Scientist: The target is an HTH marR-type domain-containing protein from Bacillota.

Target sequence: MTAPHANRFISMIYRYGQRIFARMLRQRQLPVEAGQLPFLFQVYRHPGITQEGISANIGMDKGTTARIITQLENSGMVTRNPDEKDRRLNRIHPTQAALDIHPEITEIVEEFHSLLYQGLSPEEITLAKQLLIHMKDNLAAYLREDRGAVKPGSTADSKDAVQKQ

Starting minibinder: MSLLEELKKRIEELYELVKNIEDEEIFNAFDSLLGEMNYKFKEMIREGKMTEKEIDEFDDAMVKVMEFLSPGDYEGLIKFVKQ

Modelled complex:
Amino acid sequence: MTAPHANRFISMIYRYGQRIFARMLRQRQLPVEAGQLPFLFQVYRHPGITQEGISANIGMDKGTTARIITQLENSGMVTRNPDEKDRRLNRIHPTQAALDIHPEITEIVEEFHSLLYQGLSPEEITLAKQLLIHMKDNLAAYLREDRGAVKPGSTADSKDAVQKQ
Amino acid sequence: MSLLEELKKRIEELYELVKNIEDEEIFNAFDSLLGEMNYKFKEMIREGKMTEKEIDEFDDAMVKVMEFLSPGDYEGLIKFVKQ
Repeated sequence: MTAPHANRFISMIYRYGQRIFARMLRQRQLPVEAGQLPFLFQVYRHPGITQEGISANIGMDKGTTARIITQLENSGMVTRNPDEKDRRLNRIHPTQAALDIHPEITEIVEEFHSLLYQGLSPEEITLAKQLLIHMKDNLAAYLREDRGAVKPGSTADSKDAVQKQ
Repeated sequence: MSLLEELKKRIEELYELVKNIEDEEIFNAFDSLLGEMNYKFKEMIREGKMTEKEIDEFDDAMVKVMEFLSPGDYEGLIKFVKQ
């Protein structure tokens, strides 16, 4: 193939975005890194969400999620407490410090999207979102199928097959 | 060696290894290098090992590298890192 695939531009958009977020955060002297923003927004929207819930919502592995939440805890942005009913689950809450900067964090995200959409009509923005969602859904479906392949009529419905490592 | 000097050196060395393969694979190799260098960059900032000037210079260089990589302008990229 001589023409670049769409994934090159998706990667570049992500990388430019990370650098723009990092610059905006530094300029405002906010104690949050660009890579932590999706996790922090999960906590803003869902105070008390489990760490596993954040991992699932973002689509990030549990180890990386735990590391990012630890970073946010160390910077004073979140607290982590065991769930009262299942102490193996961790519930994540925003601190007052995180709530204090929430308006500035929201402004940064809005500024980024204003830059991203510059020169596009409302119709073009809507179409772009629909196309990106479709592509994302295709990849998510592939990962579910690749991970979940099981022989027909065998151990697929057995908890023993699910528990074998 | 500064992080900026390391970035430039690694770009030059990587291109010599991959310049004769398919363009998409050249991009993927550089994309991986940018990720690695950005990880080091963030780590050095957390450790207080970079001045604000060094941060700005490295960040500007990374943006320039990305501008050359996006259209596949590897000749421009190499010229940039050699100056």

Colleague: All structures and binding effects here are computed predictions, not measurements.

Scientist: What does the first step, F27L+L34I, do?

Colleague: It brings a large predicted loss. In the starting binder's second helix, Phe27 rests against the target's Arg8 and Met12, and Leu34 against its Arg15. The variant cannot be placed reliably, so its contacts are unknown.

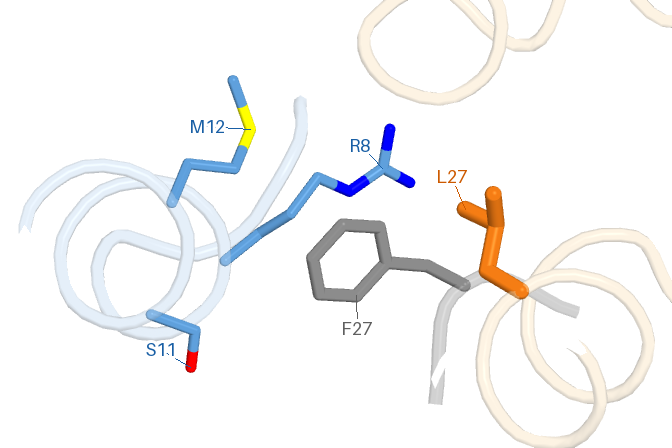
F27L near target Arg8, Ser11 and Met12, with the old side chain gray, the new one orange and target residues blue. These views use one predicted model apiece and draw its polar contacts as dashes; the discussion ignores those that don't recur across predictions.

Scientist: And E67D, in the third helix?

Colleague: The calculation favors it, and it becomes the current lead. Glu67 only grazes the target's Tyr16, whereas Asp67 hydrogen-bonds to it, including through backbone. The shorter side chain probably holds its carboxylate at a better distance.

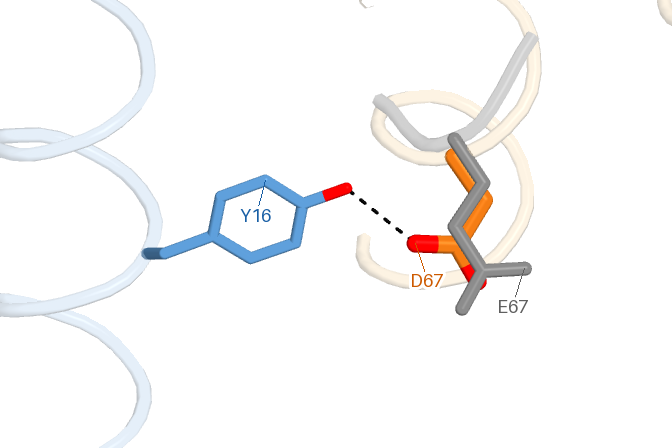
E67D beside target Tyr16.

Scientist: Next is F27M+I55Y+D60N.

Colleague: That is strongly disfavored. Met27 keeps the target's Arg8 but loses its Met12. Tyr55 lies against target Arg26, as isoleucine does, and neutral Asn60 reduces a salt bridge with target Arg23 to a hydrogen bond. The binder's Glu24 also loses its bonds to target His5 and Arg8. Several of these changes could contribute.

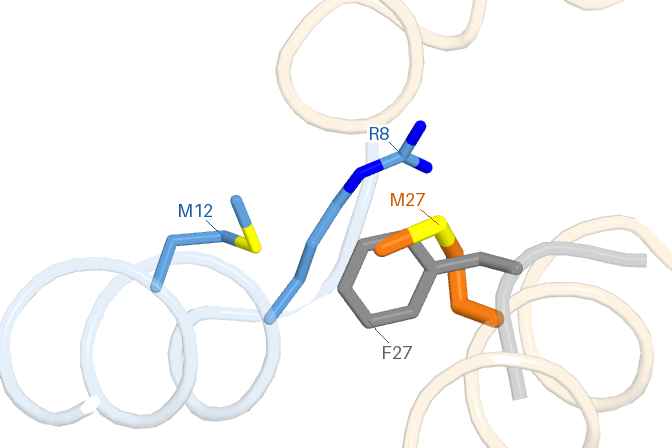
F27M with target Arg8 and Met12.

Scientist: What about L34D alone?

Colleague: A predicted loss. Asp34 keeps leucine's contact with the target's Arg15 and adds a salt bridge, but the binder's Asp31 loses a backbone hydrogen bond to that arginine, and Glu24 loses one to target His5. A second acid here may disturb the existing arrangement more than it helps.

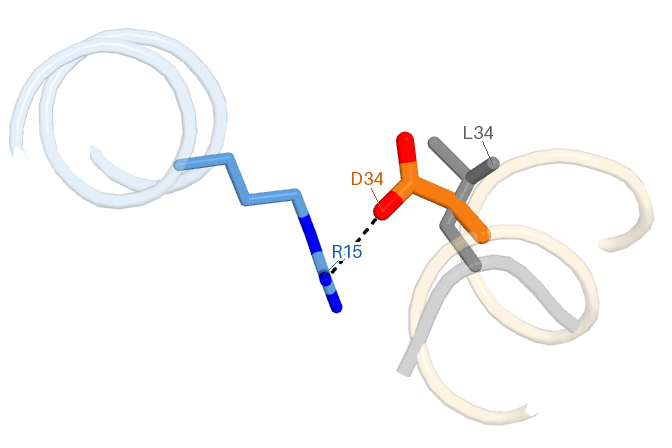
L34D beside target Arg15.

Scientist: How does E24D+F27I+M66F fare?

Colleague: The calculation heavily disfavors it. In the current lead, Glu24 holds the target's His5 and Arg8, while Phe27 and Met66 share its Met12. No dependable binding arrangement emerges for the variant, so I can't apportion the loss.

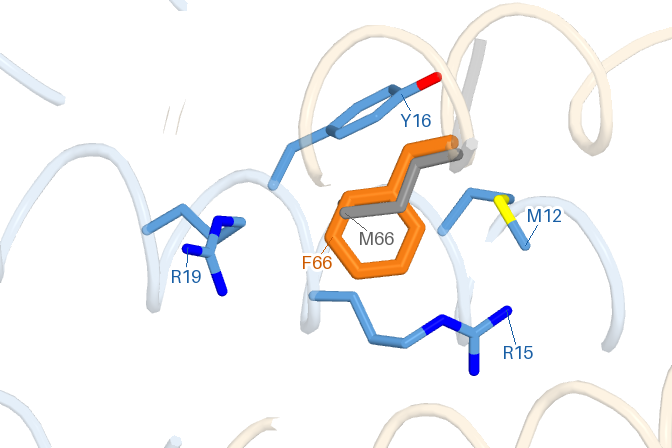
M66F among target Met12, Arg15, Tyr16 and Arg19.

Scientist: And M66F by itself?

Colleague: It gives a large predicted loss. Phenylalanine touches the target's Met12, Arg15 and Tyr16, just as methionine does, but the binder's Leu34 comes away from Arg15. I infer that a rigid ring fits this spot less well than a flexible chain.

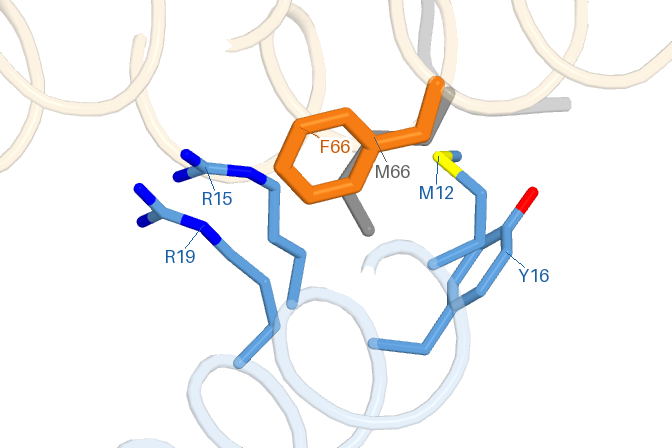
M66F with target Met12, Arg15, Tyr16 and Arg19.

Scientist: What happens with N28M+S70T?

Colleague: There is a predicted gain, and both substitutions join the current lead. Position 28 has no lasting target contact before or after. At the third helix's end, Ser70 only skims the target, whereas Thr70 meets its Phe9 and makes a backbone hydrogen bond with its Arg8. The added methyl group may improve the fit, though this step doesn't isolate it.

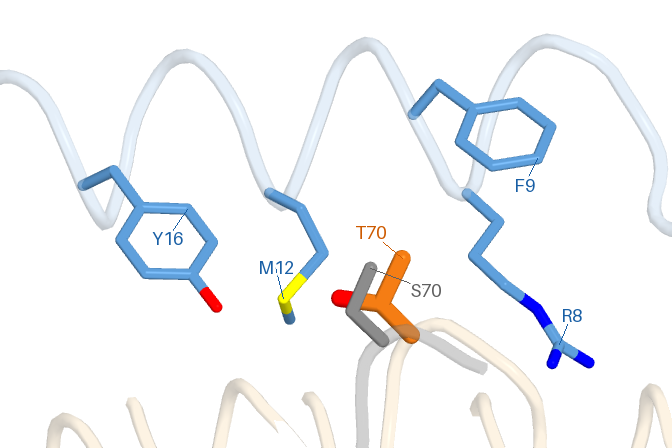
S70T near target Arg8, Phe9, Met12 and Tyr16.

Scientist: Then N38D+T70D?

Colleague: The pair is disfavored. Asp38 turns a hydrogen bond with the target's Arg19 into a salt bridge, but Asp70 gives up threonine's hold on target Arg8 and Phe9. The binder's Asp67 also loses its backbone bond with target Tyr16. A carboxylate may be unwelcome beside the greasy Phe9.

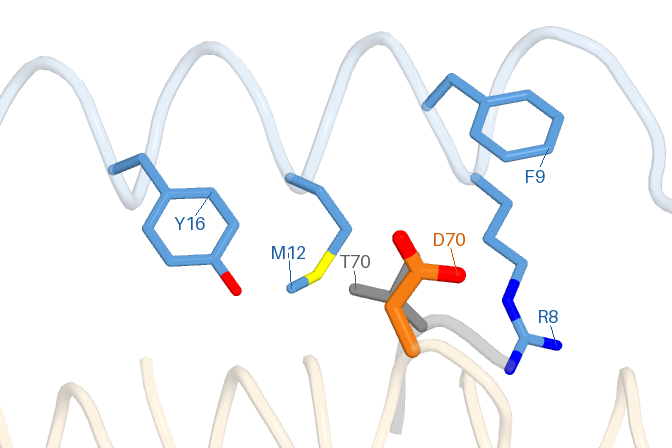
T70D near target Arg8, Phe9, Met12 and Tyr16.

Scientist: What does E52Y+D59Y give?

Colleague: A large predicted loss, with no trustworthy placement of the binder. On the third helix, Glu52 pairs with the target's Arg26, and Asp59 with its Arg19 and Arg23. Tyrosines cannot form those salt bridges, which is a likely cause.

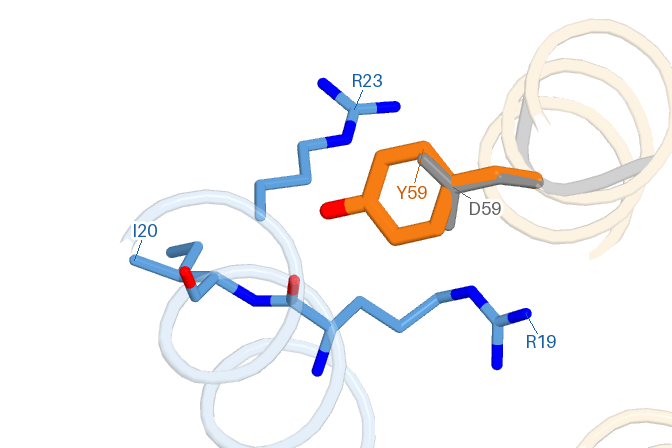
D59Y, laid onto the earlier design's pose, near target Arg19, Ile20 and Arg23.

Scientist: How about L17E+K42S+Y74W?

Colleague: The calculation favors this set, making it the current lead. Position 17, in the first helix, stays clear of the target. Position 42 still only brushes the target's Glu33, and position 74, in the fourth helix, its Arg8. Elsewhere, the binder's Phe41 and Val63 replace Met62 against target Arg19, and Phe27 reaches target Ser11. The substituted residues' own contacts don't explain the gain.

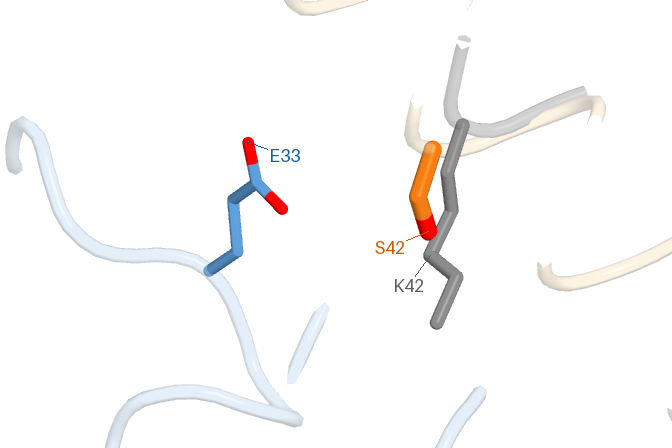
K42S near target Glu33.

Scientist: Next comes M66Q+D67V.

Colleague: The predicted loss is large. Met66 spans the target's Met12, Arg15, Tyr16 and Arg19, while polar Gln66 retains only Tyr16. Val67 forfeits aspartate's hydrogen bonds to that tyrosine. Both nonpolar contact and polar anchoring shrink, and either could matter.

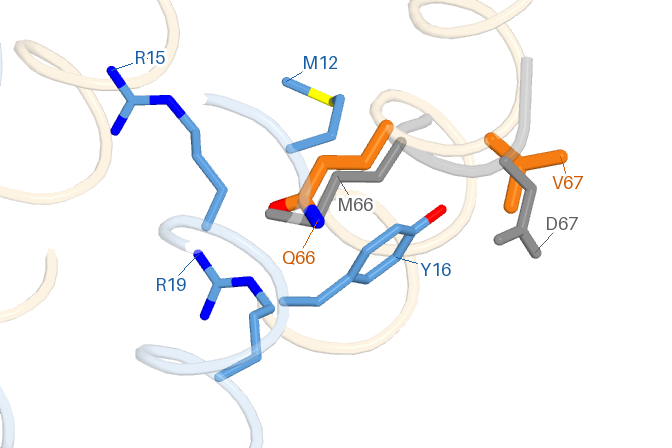
M66Q+D67V facing target Met12, Arg15, Tyr16 and Arg19.

Scientist: And E24Y+S42M?

Colleague: It is disfavored. Tyr24 stays against the target's His5 and hydrogen-bonds to its Asn7, but sacrifices the salt bridge with its Arg8. Met42 gains contact with target Glu33. Meanwhile the binder's Arg46 sits close to target Arg67, a like charge, and Phe41 and Val63 leave target Arg19. The new contacts apparently don't compensate.

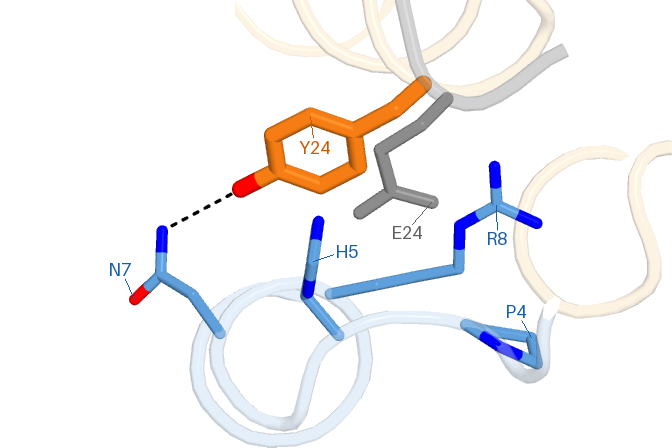
E24Y near target Pro4, His5, Asn7 and Arg8.

Scientist: Where does F41V+T70I land?

Colleague: At a large predicted loss. Ile70 keeps threonine's contacts and adds the target's Met12 and Tyr16. The smaller Val41, however, hardly reaches target Arg19, and the binder's Val63 loses it too. Uncovering that arginine may be costly, though isoleucine could also be responsible.

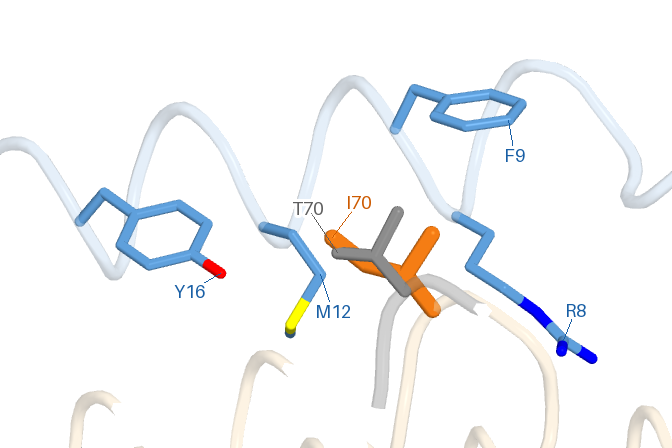
T70I with target Arg8, Phe9, Met12 and Tyr16.

Scientist: What about D31Q+T70Q?

Colleague: The calculation strongly disfavors it. Gln31 hydrogen-bonds to the target's Ser11 and Arg15 but lacks aspartate's salt bridge with Arg15. Gln70 keeps threonine's contacts and adds target Met12, while the binder's Glu24, Phe27 and Phe41 each shed a contact. Extra hydrogen bonds may be a poor exchange for the charge pair.

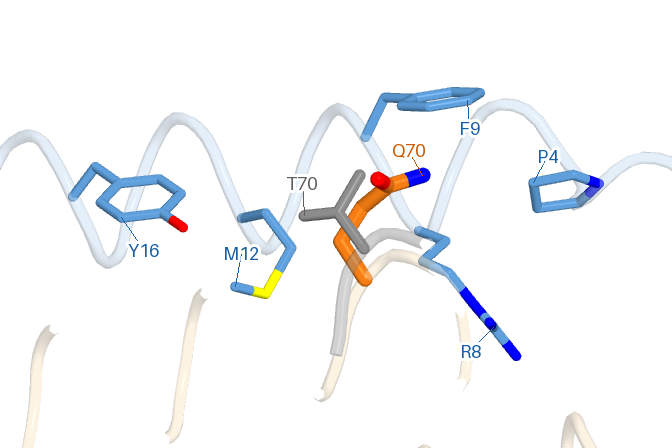
T70Q near target Pro4, Arg8, Phe9, Met12 and Tyr16.

Scientist: And V63T, in the third helix?

Colleague: That produces a large predicted loss. Threonine has nearly valine's shape, with a hydroxyl replacing a methyl. It hydrogen-bonds to the target's Arg23 instead of leaning on its Arg19, and the binder's Phe41 loses Arg19 as well. This suggests that the arginine's long carbon chain needs nonpolar neighbors.

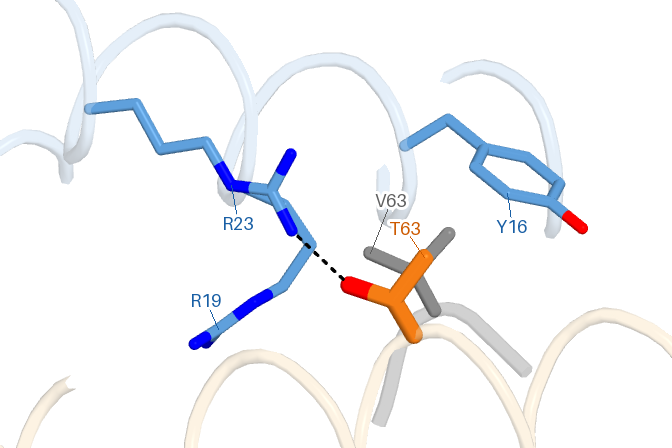
V63T among target Tyr16, Arg19 and Arg23.

Scientist: What does K9Q do?

Colleague: The prediction is essentially unchanged, so the current lead keeps Lys9. Neither lysine nor glutamine at this first-helix position engages the target.

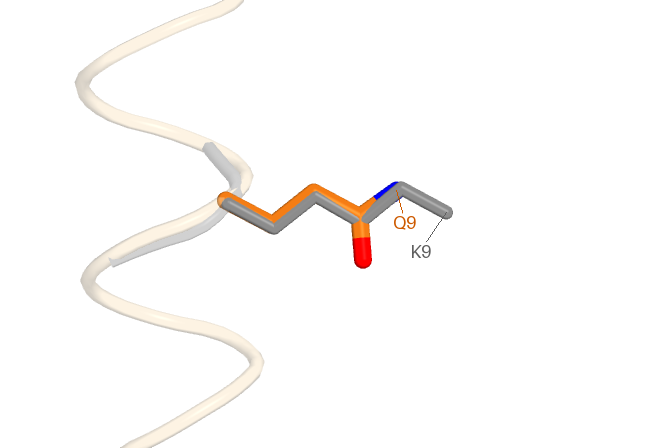
K9Q, with no target residue close enough to draw.

Scientist: And E24S+F27Y?

Colleague: It is heavily disfavored. Ser24 loses the contact with the target's His5 and the salt bridge with its Arg8. Tyr27 stays against target Arg8 and Met12 and hydrogen-bonds to Ser11, but the binder's Phe41 and Val63 slip off target Arg19. The lost charge pair is a plausible cause, though the added hydroxyl may contribute.

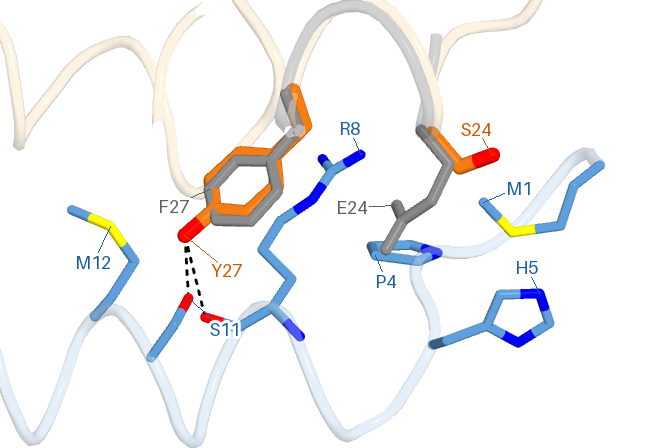
E24S+F27Y near target Met1, Pro4, His5, Arg8, Ser11 and Met12.

Scientist: Which design is best overall?

Colleague: The one carrying L17E+N28M+K42S+E67D+S70T+Y74W. It shows a large predicted gain over the start, with a confidently modelled interface.

Its sequence is: MSLLEELKKRIEELYEEVKNIEDEEIFMAFDSLLGEMNYKFSEMIREGKMTEKEIDEFDDAMVKVMDFLTPGDWEGLIKFVKQ

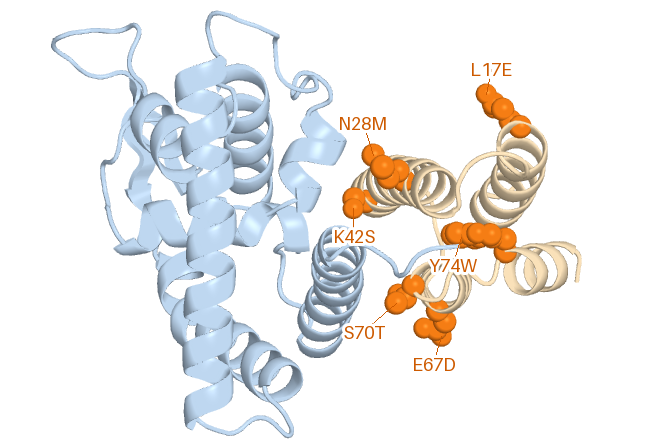
The final complex, target pale blue and binder pale orange, with side chains that differ from the start as orange spheres.

Scientist: So what does this target want from a binder?

Colleague: The predictions favor acids facing its row of arginines, supplied by the binder's second and third helices. Asp23 and Glu24 meet target Arg8, Asp31 meets Arg15, Asp59 and Asp60 serve the Arg19 and Arg23 region, and Glu52 and Asp56 meet Arg26. The binder's Arg46 pairs with target Glu33.

They also favor well-fitted nonpolar groups on the binder: Phe27 and flexible Met66 around target Met12, and Phe41 and Val63 along target Arg19. Short Asp67 suits target Tyr16, and Thr70 fits beside target Phe9.

Avoid a ring at binder position 66, a hydroxyl at 63 and an extra acid at 34. Replacing Phe27, Thr70 or the salt-bridging acids is also disfavored, although that evidence comes only from combined substitutions. A new hydrogen bond or salt bridge is no assurance of a predicted gain when existing contacts are lost.